Student: The target is the cell shape determination protein CcmA, from unclassified Euryarchaeota.

Target sequence: MKPHRDDIKLINDEFIIEQKSTIYYGILSPKNLYIKRGCTINGDVICEKKVYIENDNIIHGDVLSQGSSVVCSGTRIEGCLVSGVSIKVFDNVFVEGDILADGDISIGSVTAKRIEAMGDITITGEIKTKNIKAGGRIVSK

Starting minibinder: MKKSKKEKKELLKRYTERKKMLFEANEEIEEIKENAIIIPGGDDEENSIYLFDKRTGEVFRIPFKQ

In silico complex, binder last:
Amino acid sequence: MKPHRDDIKLINDEFIIEQKSTIYYGILSPKNLYIKRGCTINGDVICEKKVYIENDNIIHGDVLSQGSSVVCSGTRIEGCLVSGVSIKVFDNVFVEGDILADGDISIGSVTAKRIEAMGDITITGEIKTKNIKAGGRIVSK
Amino acid sequence: MKKSKKEKKELLKRYTERKKMLFEANEEIEEIKENAIIIPGGDDEENSIYLFDKRTGEVFRIPFKQ
């Protein structure tokens, strides 16, 4: 089941995981990483730059990015979502662990154990969490 | 904005926890790259993605052409 070469493309200096792929390993991407809809990743996702996770993905691990991260609707992360910059999460996202950002967090509707930003947290949907803390403001619309 | 002594200590603790996770990821990045087995089919070292299994220690470097 190696090396998943047909499941992965390099386009415009970004790595792309093709839609509906099942990856049997964790991923380390030195470039921006774009995970198309409907994938299953059986490990951690580690990205040295920005990560963009399209709809309805299942990640059986942590998502750790040095850059910003975007997580689209229907995605499930069975670990923590951590960014060295900012995080944007759309609606109907499940994070088993924490959502942690050194910058701002913008979220629609999400479930997570803890949500913590050093910057501001902006909320536009329904949140299920045990703890929410911002170094700046928490704004709910 | 002034923060109490207790609030400053709690912020530093939470900041340290976040930094620890990213620091551990940085250490993992170096280990992954050092121990990767190169998959044949091209040799663009700068255009590689890595696949890894923490349970077995298997790591593969997959080079791509752009």

Every structure and binding outcome here is a computed prediction, with no measurement behind it.

The first round is E28L, in the binder's second helix. What does it do?

Tutor: Glu28 only grazes the target's Ile46. The replacement is expected to leave affinity about the same, so the starting design remains the parent, the best so far and the base for the next round. Leucine does pack against Ile46, but that hydrophobic contact seems to add little.

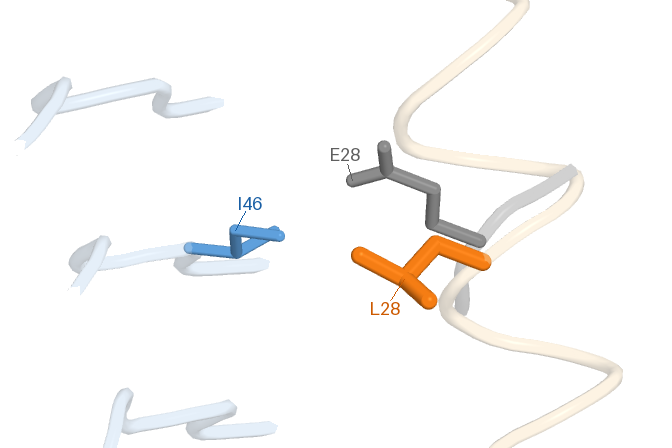
E28L beside the target's Ile46, with the old side chain gray, the new one orange and target residues blue. In every panel, a dashed line is a polar contact in that particular model; some don't hold up in repeat predictions, and the text doesn't count them.

Student: What about I49V with P63E?

Tutor: Ile49, in the binder's first strand, nestles among the target's Ile8, Phe15, Ile27 and Ser29. Pro63, in the second strand, makes a backbone hydrogen bond to the target's Arg5. The pair is expected to reduce affinity greatly and is dropped. No reliable bound arrangement emerges, so there are no new contacts to read. Valine may underfill a hydrophobic site, or losing proline may loosen the backbone, but the two effects cannot be separated.

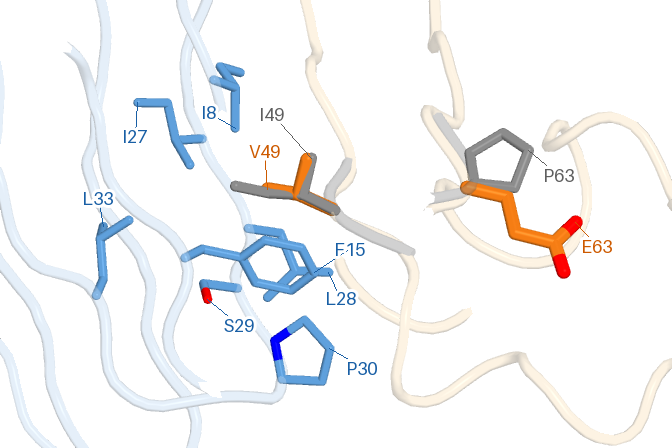
I49V and P63E, with target residues including Ile8, Phe15, Ile27 and Ser29.

Student: And E17Q, at the start of the second helix?

Tutor: Glu17 forms a salt bridge with the target's Arg114. Predicted affinity hardly moves, and the parent stays. Glutamine merely brushes the target's Asp98 and Arg114, while the binder's Ile39 picks up contact with the target's Lys2. The salt bridge appears dispensable, as solvent-exposed ones often are.

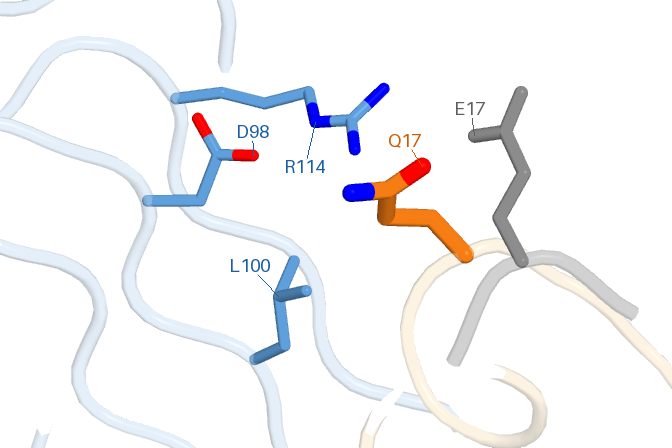
E17Q near the target's Asp98, Leu100 and Arg114.

Student: How does L51M fare?

Tutor: Leu51, in the first strand, rests on the target's His4 and Tyr25. Affinity is expected to be much the same, so leucine is retained. Methionine reaches the target's Pro3, Ile8, Ile23 and Tyr25. Either hydrophobic side chain seems to serve, and touching more residues need not mean a better fit.

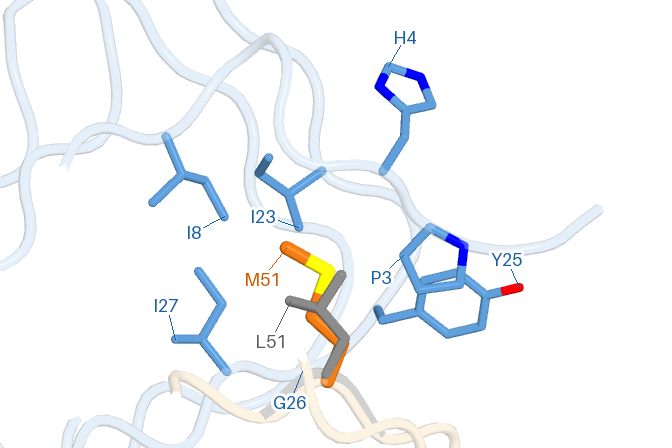
L51M with target residues including Pro3, His4, Ile8, Ile23 and Tyr25.

Student: Next is F64E, in the binder's tail.

Tutor: Phe64 lies against the target's Ile8, Leu10 and Phe15. This replacement is expected to reduce affinity and is not kept. Glutamate holds on to Leu10 alone, and the binder's Pro40 loses its backbone hydrogen bond to the target's Arg5. A charged group is probably a poor substitute for an aromatic ring on this greasy patch.

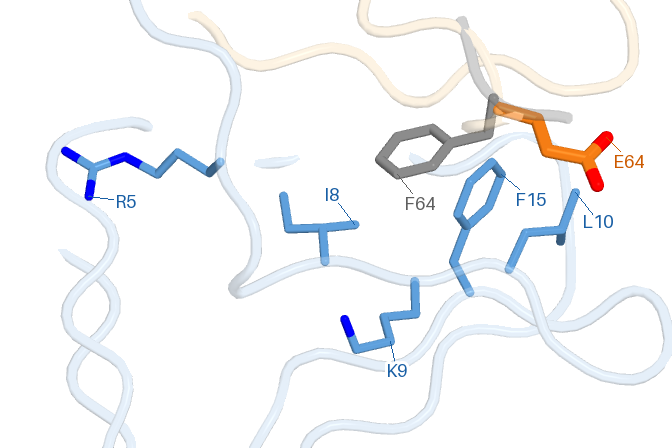
F64E among target residues including Ile8, Leu10 and Phe15.

Student: What happens with R18A and K33R together?

Tutor: Both sit in the second helix. Arg18 lies across the target's Leu100, Ala101 and Met118, with salt bridges to Asp102 and Glu116. Lys33 touches the target's Leu28 and pairs with Glu48. The combination is expected to enhance affinity, and it becomes the parent.

Ala18 keeps only the Leu100 contact, and Arg33 preserves the Glu48 salt bridge. The binder's Leu22 gains contact with the target's Leu64 and Gln66, while the binder's Arg14 no longer sits near the target's like-charged Arg114. A smaller residue at 18 may let the helix settle better, though neither replacement can be credited alone.

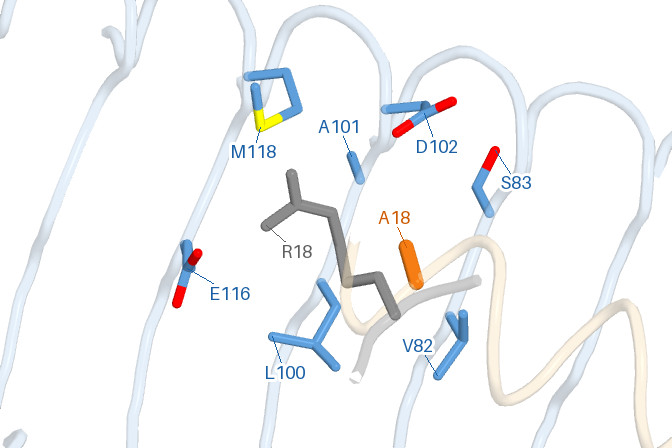
R18A with target residues including Leu100, Ala101, Asp102, Glu116 and Met118.

Student: What does E17P do to that parent?

Tutor: Here Glu17 touches the target's Leu100 and pairs with Arg114, but also lies near the negative Asp98 and Glu116. The replacement is expected to enhance affinity and is carried forward. Pro17 rests on Leu100, and the binder's Ala18 gains contact with the target's Ala101, although the binder's Lys19 loses a salt bridge to the target's Asp102.

Relief from repulsion may help, but glutamine also removed the charge, without benefit in the earlier parent. That suggests something particular to proline, whose rigid, nonpolar ring suits the first turn of a helix.

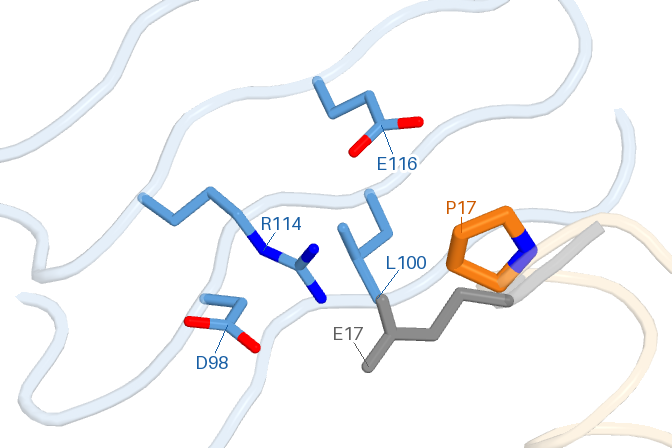
E17P near the target's Asp98, Leu100, Arg114 and Glu116.

Student: And V59A, in the second strand?

Tutor: Val59 has no consistent contact with the target. Alanine is expected to enhance affinity, so it joins the parent. It makes no consistent contact either, which leaves the gain unexplained by the interface.

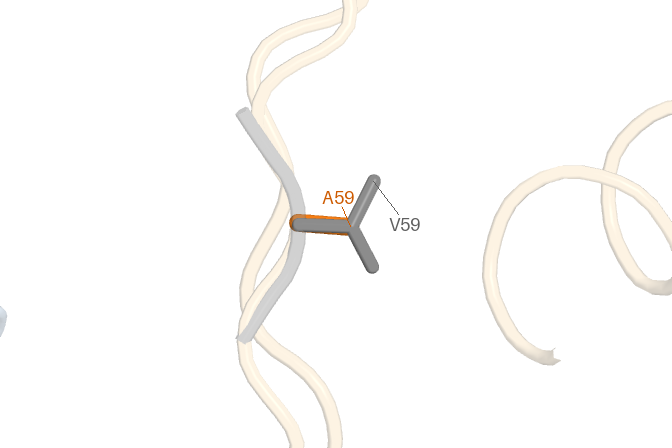
V59A, with no target residue near enough to be drawn.

Student: What about E45P?

Tutor: Glu45 sits in the loop before the first strand, without any lasting hold on the target. No real change in affinity is predicted, and the parent stands. Proline likewise stays clear. The binder's Leu51 trades the target's Ile27 for His4, and the binder's Phe60 leaves the target's Pro3, apparently to little effect.

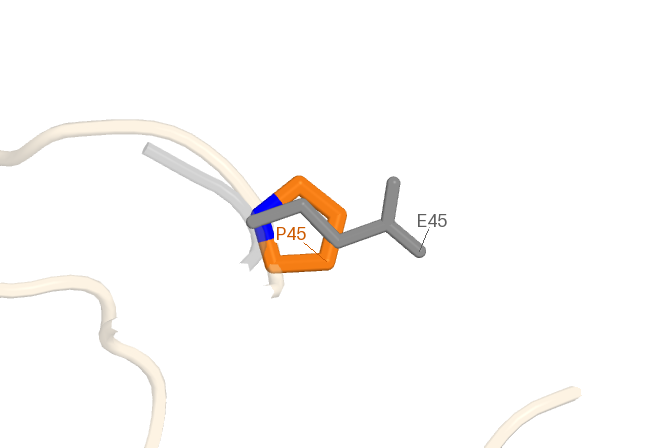
E45P, with no target residue within drawing range.

Student: Then comes E58K, a charge reversal.

Tutor: Glu58, in the second strand, just skims the target's Tyr25. Expected affinity stays level, so the replacement is set aside. Lysine finds no regular partner, and the binder's Leu51 and Phe60 shift as in the previous round. Charge probably matters little at this fringe.

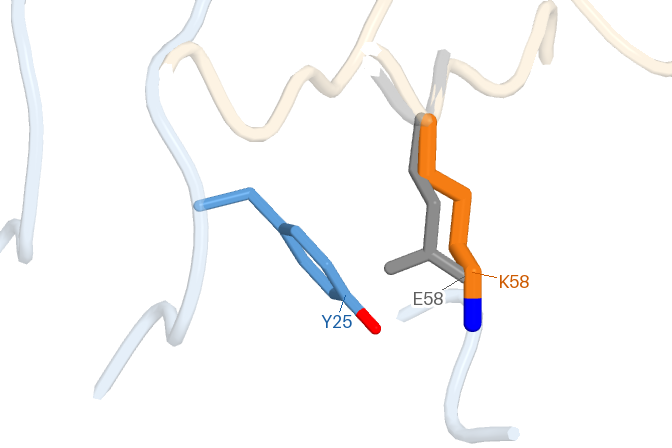
E58K beside the target's Tyr25.

Student: How about M21K, in the second helix?

Tutor: Met21 covers the target's Cys80 and Val82. The replacement is expected to make little difference to affinity, and methionine stays. Lysine covers the same residues, presumably using its hydrocarbon stem while its charged tip stays in water.

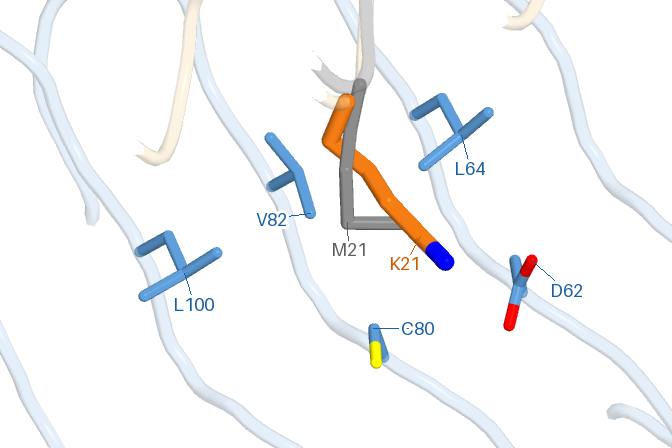
M21K with target residues including Cys80 and Val82.

Student: And Q66N, at the binder's very end?

Tutor: Gln66 touches the target's Leu10 and Asp13. Affinity is predicted to hold steady, leaving the parent as it is. The shorter asparagine keeps Leu10 but loses Asp13, so that contact probably contributes little.

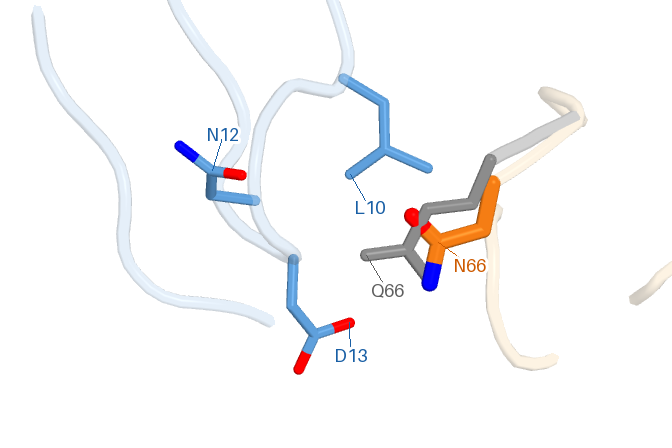
Q66N near the target's Leu10, Asn12 and Asp13.

Student: What does L22N do?

Tutor: Leu22, in the second helix, presses against the target's Leu64 and Val82. Asparagine is expected to reduce affinity sharply and is discarded. It makes no lasting contact, and the binder shifts position. The binder's Thr16 loses the target's Asp102 and Met118, and its Pro17 leaves the target's Leu100. New contacts, such as the binder's Tyr15 on the target's Ile46, do not compensate. Leucine likely anchors the helix on a nonpolar surface that offers an amide little to hydrogen-bond with.

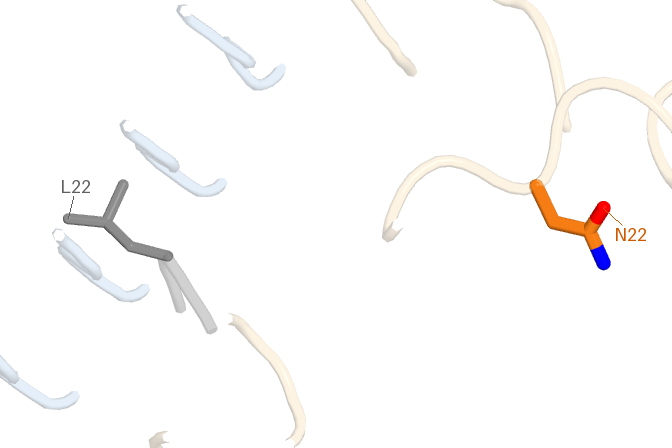
L22N, with the parent overlaid on the variant's pose and no target residue near enough to be drawn.

Student: What if M21K is combined with N47D?

Tutor: Met21 lies on the target's Cys80 and Val82, as before. Asn47, in the loop before the first strand, touches the target's Leu10 and Lys31 and hydrogen-bonds to the latter. Together they are expected to leave affinity essentially unchanged, and neither is adopted. Lys21 again keeps its contacts. Asp47 retains Leu10 and forms a salt bridge with Lys31, but sits near the target's Asp13, so attraction and repulsion may cancel.

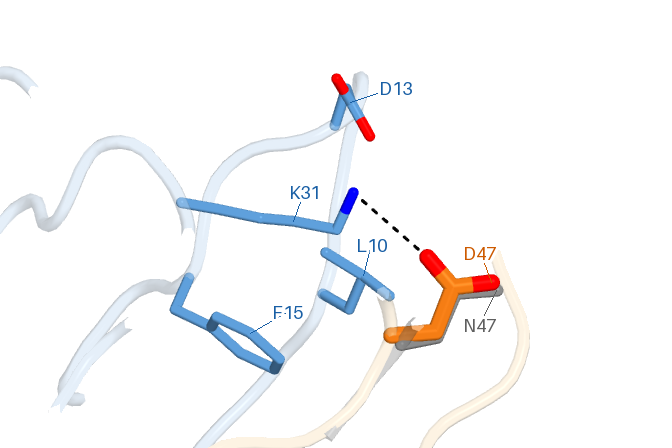
N47D with the target's Leu10, Asp13, Phe15 and Lys31.

Student: And A25G with E46L?

Tutor: Ala25, in the middle of the second helix, lightly touches the target's Leu64. Glu46, in the loop, makes a backbone hydrogen bond to the target's Lys31. The pair is expected to reduce affinity by a wide margin, so the parent stays.

Gly25 has no stable contact, and Leu46 only brushes the target's Pro30 and Lys31. The binder also loses the bond from its Thr16 to the target's Asp102, and the packing of its Ala18 on the target's Leu100. Glycine may destabilize the helix, or leucine may disturb the loop; this round cannot tell which.

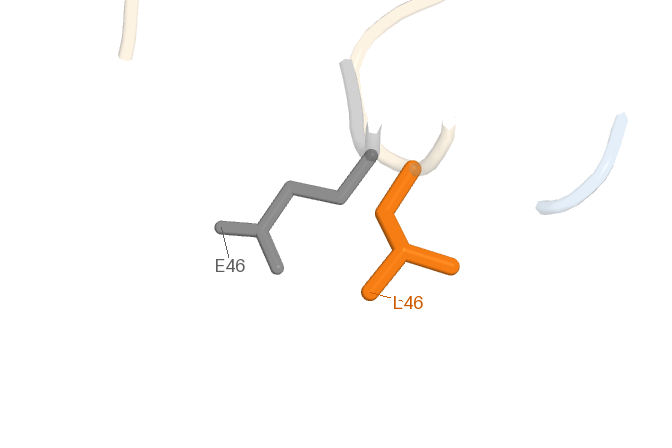
E46L, with no target residue close enough to appear.

Student: What about R33Y?

Tutor: Arg33, in the second helix, forms a salt bridge with the target's Glu48. Tyrosine is expected to give similar affinity, and arginine is kept. The ring leans on the target's Leu28 while the side chain hydrogen-bonds to Glu48, which plausibly makes up for the lost charge pair.

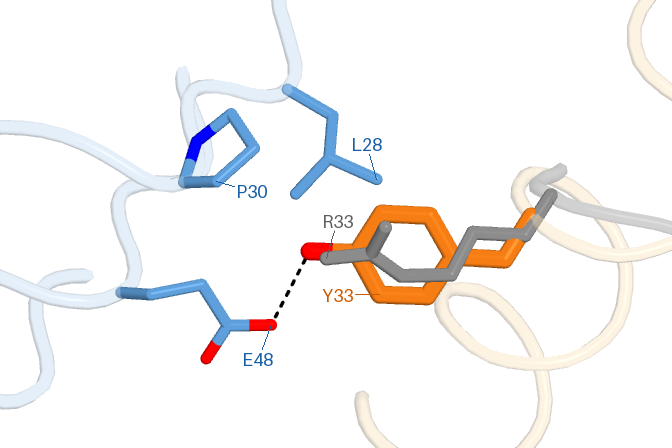
R33Y with the target's Leu28, Pro30 and Glu48.

Student: Which design comes out best overall?

Tutor: The one carrying E17P, R18A, K33R and V59A. Together they are expected to enhance affinity greatly over the start, and the interface is predicted with confidence.

Final sequence: MKKSKKEKKELLKRYTPAKKMLFEANEEIEEIRENAIIIPGGDDEENSIYLFDKRTGEAFRIPFKQ

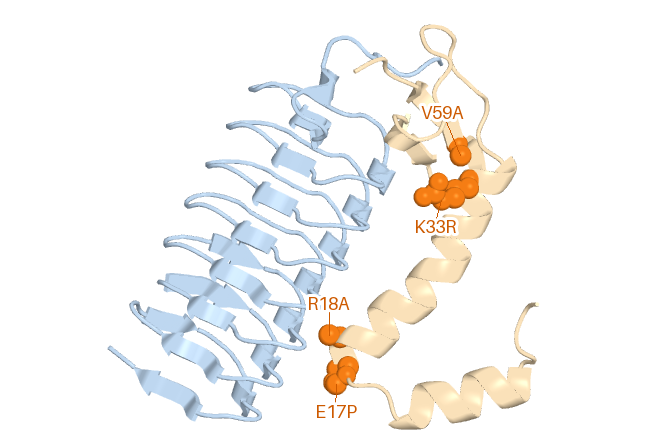
The final complex, with the target pale blue, the binder pale orange and side chains that differ from the start as orange spheres.

Student: So what does this target want from a binder?

Tutor: The predictions favor a paired strand flanked by hydrophobic anchors. The binder's Tyr50 and Phe52 make backbone hydrogen bonds to the target's Leu28 and Gly26, while its Ile29 and Ile32 cover that same Leu28, though none of these binder residues was varied. The clearest side-chain preferences are leucine at binder position 22, on the target's Leu64 and Val82, and phenylalanine at 64, on the target's Ile8, Leu10 and Phe15. The binder's Ile49 shares that second patch and probably helps too.

Near the target's Leu100, the predictions favor a compact, nonpolar helix start, with proline at binder position 17 and, less certainly, alanine at 18. They also favor alanine at 59, for reasons the contacts do not show. Position 33 accepts arginine or tyrosine as a partner for the target's Glu48, 21 accepts methionine or lysine, and 51 leucine or methionine. Extra packing at 28 or a new salt bridge at 47 brings no clear predicted gain.

What they disfavor is asparagine at 22 or glutamate at 64, both polar groups on hydrophobic patches, along with the combinations I49V with P63E and A25G with E46L.